Engineer: What surface does this nanobody cover on its target, an acyl-CoA thioester hydrolase from Alphaproteobacteria?

Target: MPHIHSLRVYYEDTDMAGIVYYANYLKFIERGRSEWVRDLGVDQNALKDEQGIVFAVRRVEADYLAPARLDDLLDVETRLVQVKGASFVMEQRVMRGERVLFAARVVVATMTTDGRPARIPAYIRARM

Starting binder: EVQLVESGGGLVQAGGSLRLSCVASGITGGLDYMAWYRQPPGNERDWVATIYGERTFYADSVKGRFTVSRDNAKNTLYLQMNSLEPEDTATYYCWDGLSEIWGQGTLVTVSS

The two are predicted to dock like this:
Amino acid sequence: MPHIHSLRVYYEDTDMAGIVYYANYLKFIERGRSEWVRDLGVDQNALKDEQGIVFAVRRVEADYLAPARLDDLLDVETRLVQVKGASFVMEQRVMRGERVLFAARVVVATMTTDGRPARIPAYIRARM
Amino acid sequence: EVQLVESGGGLVQAGGSLRLSCVASGITGGLDYMAWYRQPPGNERDWVATIYGERTFYADSVKGRFTVSRDNAKNTLYLQMNSLEPEDTATYYCWDGLSEIWGQGTLVTVSS
Repeated sequence: MPHIHSLRVYYEDTDMAGIVYYANYLKFIERGRSEWVRDLGVDQNALKDEQGIVFAVRRVEADYLAPARLDDLLDVETRLVQVKGASFVMEQRVMRGERVLFAARVVVATMTTDGRPARIPAYIRARM
Repeated sequence: EVQLVESGGGLVQAGGSLRLSCVASGITGGLDYMAWYRQPPGNERDWVATIYGERTFYADSVKGRFTVSRDNAKNTLYLQMNSLEPEDTATYYCWDGLSEIWGQGTLVTVSS
């Protein structure tokens, strides 16, 4: 089942016309991914500090399909679609009810803190 | 389909220099996440260097001697290797981080 992270659009997310500024959708989906990782039981600080492993977004391909407005209640849907040796791919949507407002394909690299491509740790791969 | 072809390997004296090239085809996002690895004879493949966006990273054993760079117009990743040592003898491989495809390798032999 896809992961859902819910949020409300606030004034700070919008332009003067009350429509979400396009770049803020990237912030919304980042929060969705962060909550997804948390729900897997992954402590990203511990992963970095103890194993030297970090997740880094390599690519985002996105479509802006319809506007979101001040006070809208949005659901950020995150779905894992592929796991590779040193990366994984997610599809994310920002929705108002059943209407998709923004859709993205996100590639996340797994790397050491000193820049070496790294495998996703086995305990994390097992939970994915 | 992504293909990576390495070239520029050969025999070189210790202290010398070589520049390796990796020509990429089928890359849609440019050369923004690529790496070099090497496999010394009889050993496992070791990480050498990564290019990730505008950042470059190096294994400790090559830091200060090797430089990774790219020319997006030519779809080519480079590894400039200076102050070569016999321990640098290996088959060098290019790796694309998005596709996780490997090249077939180019042999570098450093004589003492």

Analyst: It covers a patch of strands bearing the target's Arg58, Arg59, Ala109 and Met111, plus loops at Lys84 to Ala86 and Asp114 to Pro117. Numbering is sequential along each chain, not by an antibody scheme. All structures and binding outcomes here are computed predictions, not measurements. Each binder variant is compared with the reference, the best design so far.

Engineer: How does Phe57Tyr, in CDR2, affect affinity?

Analyst: It has no discernible predicted effect, so the starting design remains the reference. Either ring rests against the target's Asp114 and Gly115, and the added hydroxyl finds no new partner.

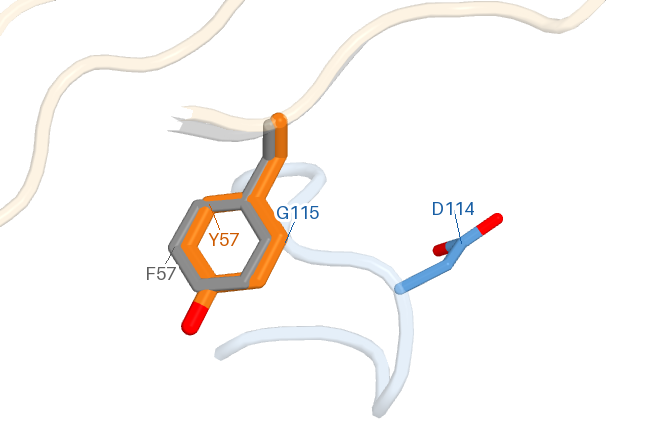
Phe57Tyr beside target Asp114 and Gly115, with the old side chain gray, the new one orange and target residues blue. Each close-up shows one of several predicted models, with close polar atoms joined by dashes; the description keeps to bonds found in a majority of the models.

Engineer: Does Glu100Arg, in CDR3, make the association less stable?

Analyst: Yes, far less stable in the prediction. Glutamate lies along the target's Lys84 to Ala86, hydrogen bonding to the backbone of Gly85, Ala86 and Ser87 and to the Ser87 side chain. Arginine cannot accept such bonds and may be repelled by Lys84. The variant has no reliable placement.

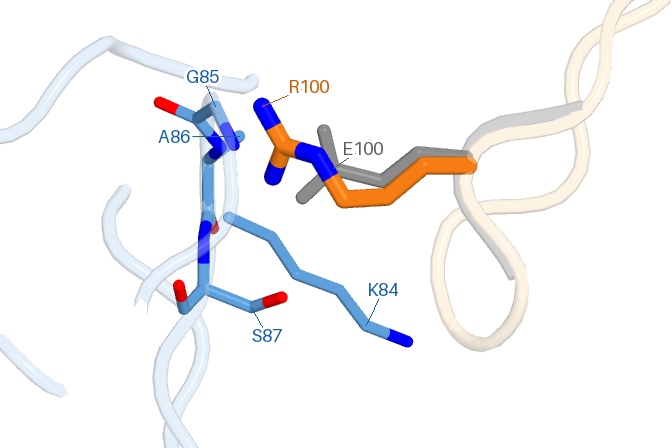
Glu100Arg, laid onto the earlier design's pose, with target Lys84, Gly85, Ala86 and Ser87.

Engineer: Is Trp95Tyr, also in CDR3, expected to keep, gain or lose binding?

Analyst: It is expected to lose binding. Tryptophan spans the target's Ala86 and Pro117, while the smaller tyrosine reaches only Pro117. Binder Leu98 also loses its backbone hydrogen bond to target Lys84. New contacts from binder Tyr33 and Ala35 apparently do not compensate.

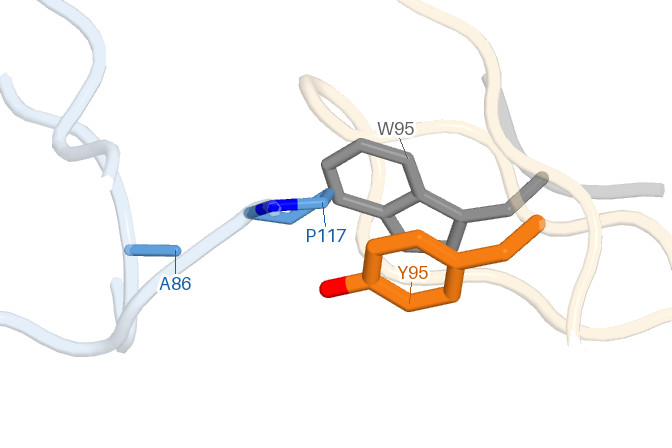
Trp95Tyr with target Ala86 and Pro117.

Engineer: Should I prioritize Glu100Ile when choosing binders to make?

Analyst: No, predicted binding falls sharply, and no convincing bound arrangement emerges. Isoleucine's hydrocarbon side chain cannot replace glutamate's hydrogen bonds to the target loop, which suggests that avoiding a positive charge is not enough.

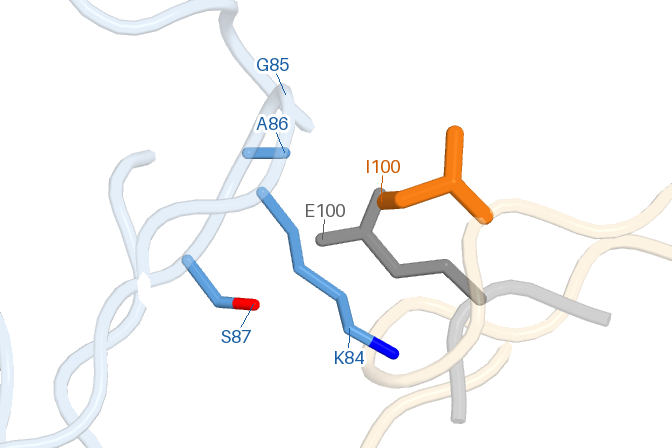
Glu100Ile with target Lys84, Gly85, Ala86 and Ser87.

Engineer: Does Leu98Glu, in CDR3, represent an improvement?

Analyst: Yes, a predicted improvement, and it becomes the reference. Leucine's packing against target Val107 gives way to salt bridges with target Arg58 and Arg59, while the backbone hydrogen bond to Lys84 survives. A carboxylate seems better matched to this positively charged stretch.

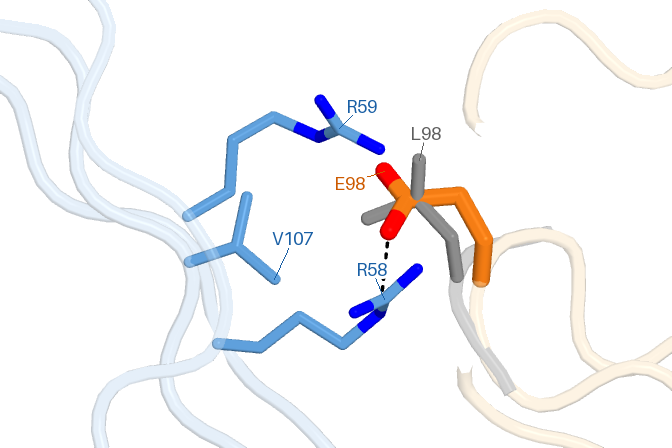
Leu98Glu with target Arg58, Arg59 and Val107.

Engineer: With Glu98 carried forward, evaluate the effect of Glu100Thr on affinity.

Analyst: Computed affinity decreases. Threonine still touches target Lys84 but makes none of glutamate's hydrogen bonds. Although polar, it is probably too short to reach the same backbone groups.

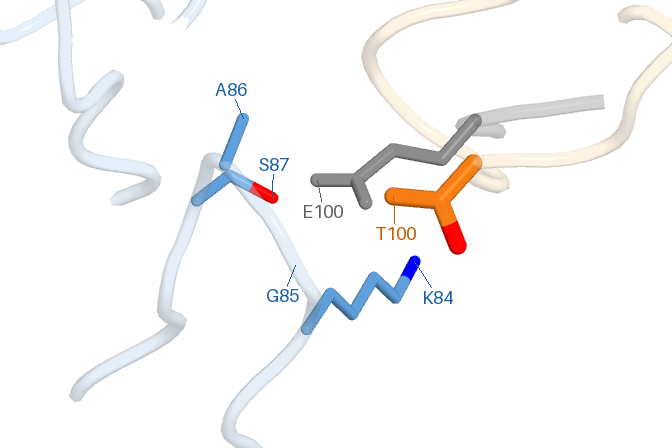
Glu100Thr with target Lys84, Gly85, Ala86 and Ser87.

Engineer: Does Tyr33His, in CDR1, destabilize the association?

Analyst: Yes, the modelled association is less stable. In the reference, tyrosine lies against the target's Arg58, Ala109 and Pro117. Histidine retains only Arg58, so its smaller, more polar ring presumably leaves the nonpolar part of the patch poorly covered.

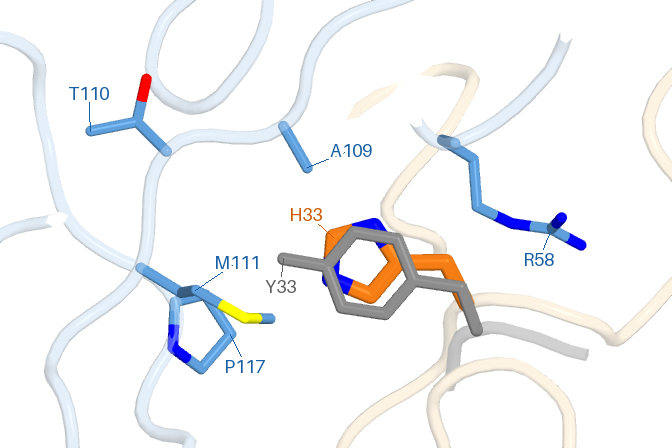
Tyr33His with target Arg58, Ala109, Met111 and Pro117.

Engineer: Would Tyr33Ser keep, gain or lose binding?

Analyst: It is predicted to lose a great deal. Serine likewise keeps only target Arg58, and removing the ring altogether probably leaves a larger gap. Binder Tyr52 gains hydrogen bonds to the target backbone at Ala56 and Arg58 without rescuing the variant.

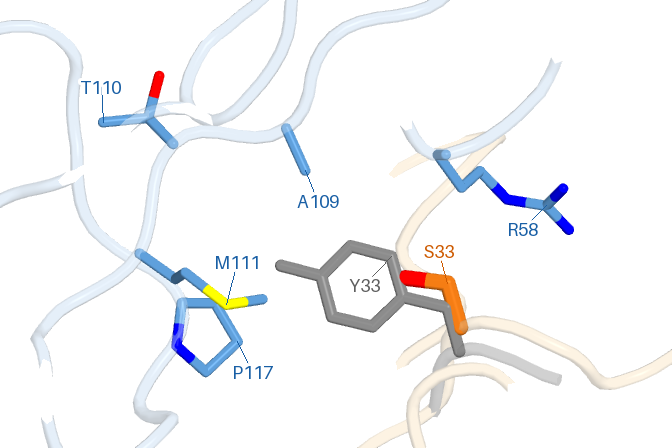
Tyr33Ser with target Arg58, Ala109, Met111 and Pro117.

Engineer: Does Phe57Lys deserve priority?

Analyst: No, predicted binding falls. Lysine still lies against target Asp114 and Gly115, but forms no salt bridge with the aspartate. Elsewhere, binder Asp32 and Tyr33 gain polar contacts, while Glu100 loses its packing on target Ala86 and its bond to the Ser87 side chain. These mixed changes offer no clear explanation.

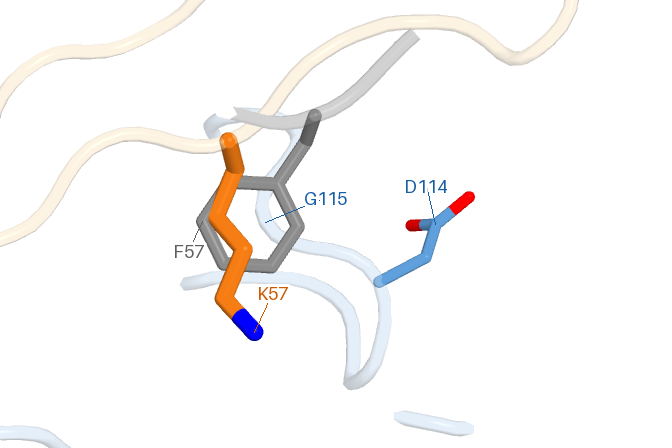
Phe57Lys with target Asp114 and Gly115.

Engineer: Is Thr50Val, in CDR2, an improvement?

Analyst: No, it is a large predicted regression, and the binder cannot be placed with confidence. Threonine hydrogen bonds to the backbone of target Gly115. Valine has nearly the same shape but a methyl in place of the hydroxyl, which points to that bond as an anchor.

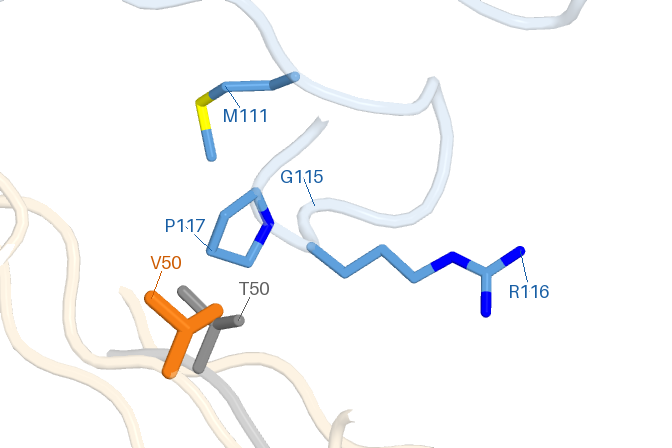
Thr50Val with target Met111, Gly115, Arg116 and Pro117.

Engineer: What does Phe57Leu do to affinity?

Analyst: Predicted affinity drops steeply. Leucine keeps contact with target Gly115 but loses Asp114. Binder Trp47 also loses its packing on Gly115, and Thr50 its hydrogen bond there. The flat phenylalanine ring may help seat these neighbors against the loop.

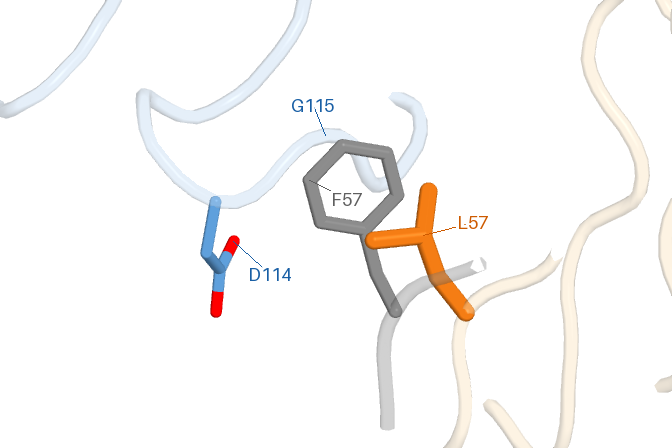
Phe57Leu with target Asp114 and Gly115.

Engineer: Is the association less stable with Tyr33Met?

Analyst: Yes, it is predicted to be. Methionine touches target Met111 and Pro117 but gives up Arg58 and Ala109. Binder Asp32 replaces Glu98 as the salt-bridge partner of Arg58, and binder Glu100 loses some contacts. A flexible chain seems a poor replacement for a broad ring.

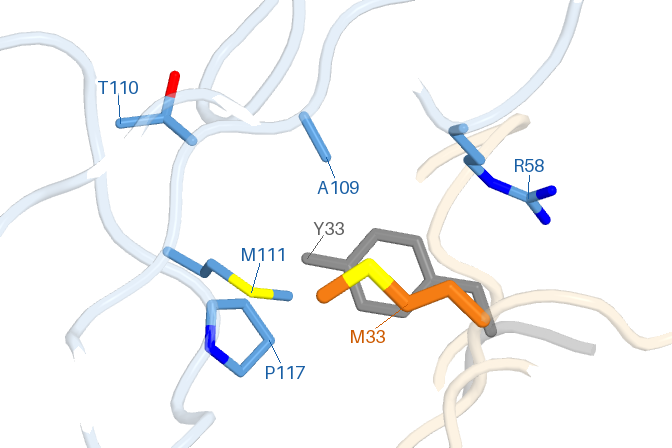
Tyr33Met with target Arg58, Ala109, Met111 and Pro117.

Engineer: Should I expect Tyr33Trp to keep, gain or lose binding?

Analyst: It is expected to gain binding, making Leu98Glu+Tyr33Trp the reference. Tryptophan keeps the target's Arg58, Ala109 and Pro117 and adds Ala86, Ser87 and Met111. Its larger ring system bridges the strands and both loops, apparently outweighing binder Glu100's lost packing on Ala86 and lost hydrogen bonding to Ser87.

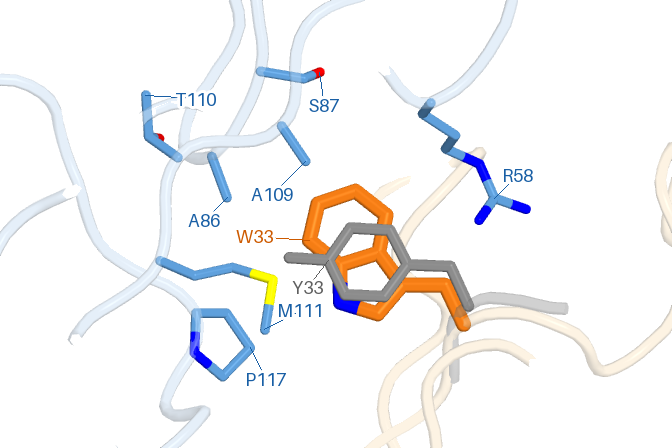
Tyr33Trp with target Arg58, Ala86, Ser87, Ala109, Met111 and Pro117.

Engineer: With Trp33 in place, should I prioritize the reversion Glu98Leu?

Analyst: No, computed binding falls. Leucine rests on target Arg58 and Val107 and keeps the backbone bond to Lys84, but the salt bridges vanish. Binder Thr28 and Glu100 pick up contacts, yet charge pairing still appears more valuable.

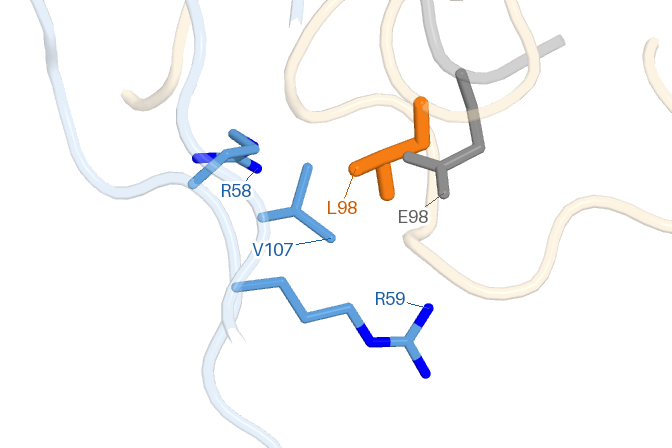
Glu98Leu with target Arg58, Arg59 and Val107.

Engineer: Does Phe57Lys improve on this reference?

Analyst: No, here it is a large predicted regression. Lysine again touches target Asp114 and Gly115, and binder Ala35 and Glu100 even gain packing. The contacts do not explain the drop.

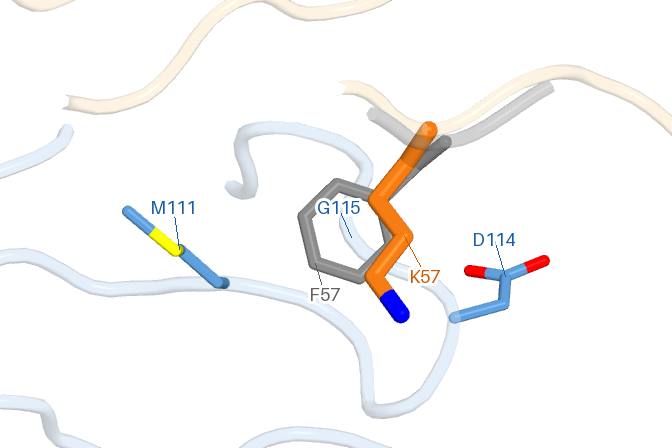
Phe57Lys with target Met111, Asp114 and Gly115.

Engineer: Evaluate the substitution Tyr52Glu, in CDR2.

Analyst: Modelled affinity decreases. Tyrosine's packing on target Met111 is traded for a salt bridge with target Arg58, while binder Glu98 loses its own bridge to that arginine. The glutamates may compete, so packing is sacrificed for no net gain in charge pairing.

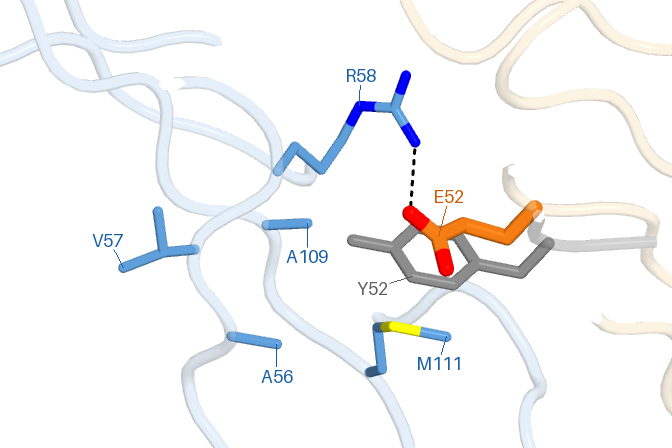
Tyr52Glu with target Ala56, Val57, Arg58, Ala109 and Met111.

Engineer: Does Phe57Thr make the association less stable?

Analyst: Yes, much less stable as modelled. Threonine reaches target Gly115 but not Asp114, and binder Trp47 loses contact with Gly115, as it does with leucine at this position. Binder Glu100 regains contacts, but they do not seem to make up for the missing ring.

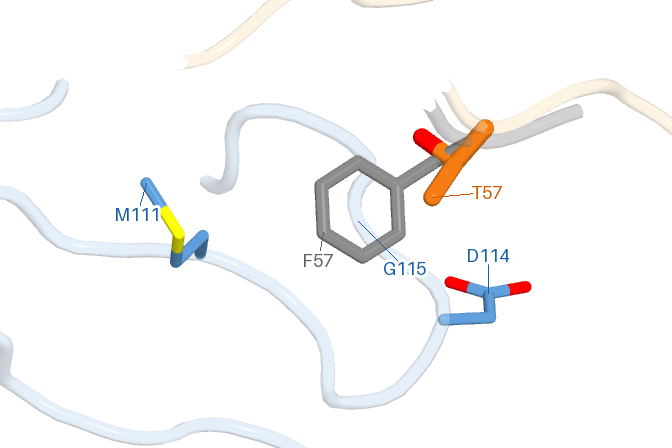
Phe57Thr with target Met111, Asp114 and Gly115.

Engineer: Which design is best overall?

Analyst: Tyr33Trp+Leu98Glu. It is predicted to bind far better than the starting design, with moderate confidence in the modelled interface.

Its sequence: EVQLVESGGGLVQAGGSLRLSCVASGITGGLDWMAWYRQPPGNERDWVATIYGERTFYADSVKGRFTVSRDNAKNTLYLQMNSLEPEDTATYYCWDGESEIWGQGTLVTVSS

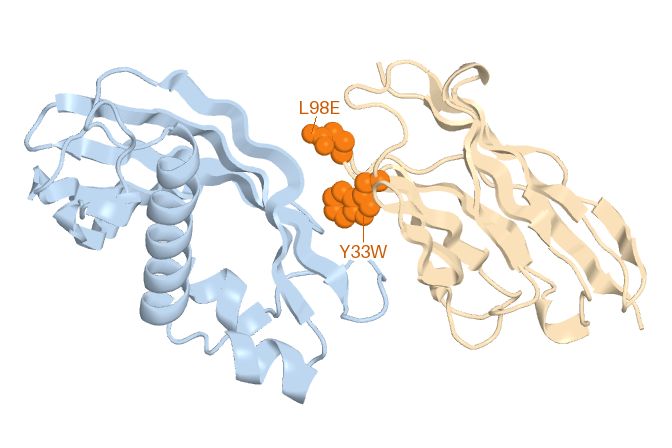
The final complex, with the target pale blue, the binder pale orange and the Tyr33Trp+Leu98Glu side chains as orange spheres.

Engineer: What does this target want from a binder?

Analyst: The predictions favor a broad aromatic side chain at binder position 33, with tryptophan the best of those tried. They favor glutamate at 98 to pair with target Arg58 and Arg59, and glutamate at 100 to hydrogen bond to the target backbone at Gly85 and Ala86. Binder Trp95 spans the target's Ala86 and Pro117, and binder Tyr52 covers its Met111. At the target's Gly115 loop, they favor the binder's Thr50 hydroxyl and an aromatic ring at 57, phenylalanine or tyrosine, alongside framework Trp47, which is never varied.

They argue against shrinking the rings at 33 or 95, removing the ring at 57 or the hydroxyl at 50, replacing Glu100, and adding an acid at 52 that may compete for an arginine already paired.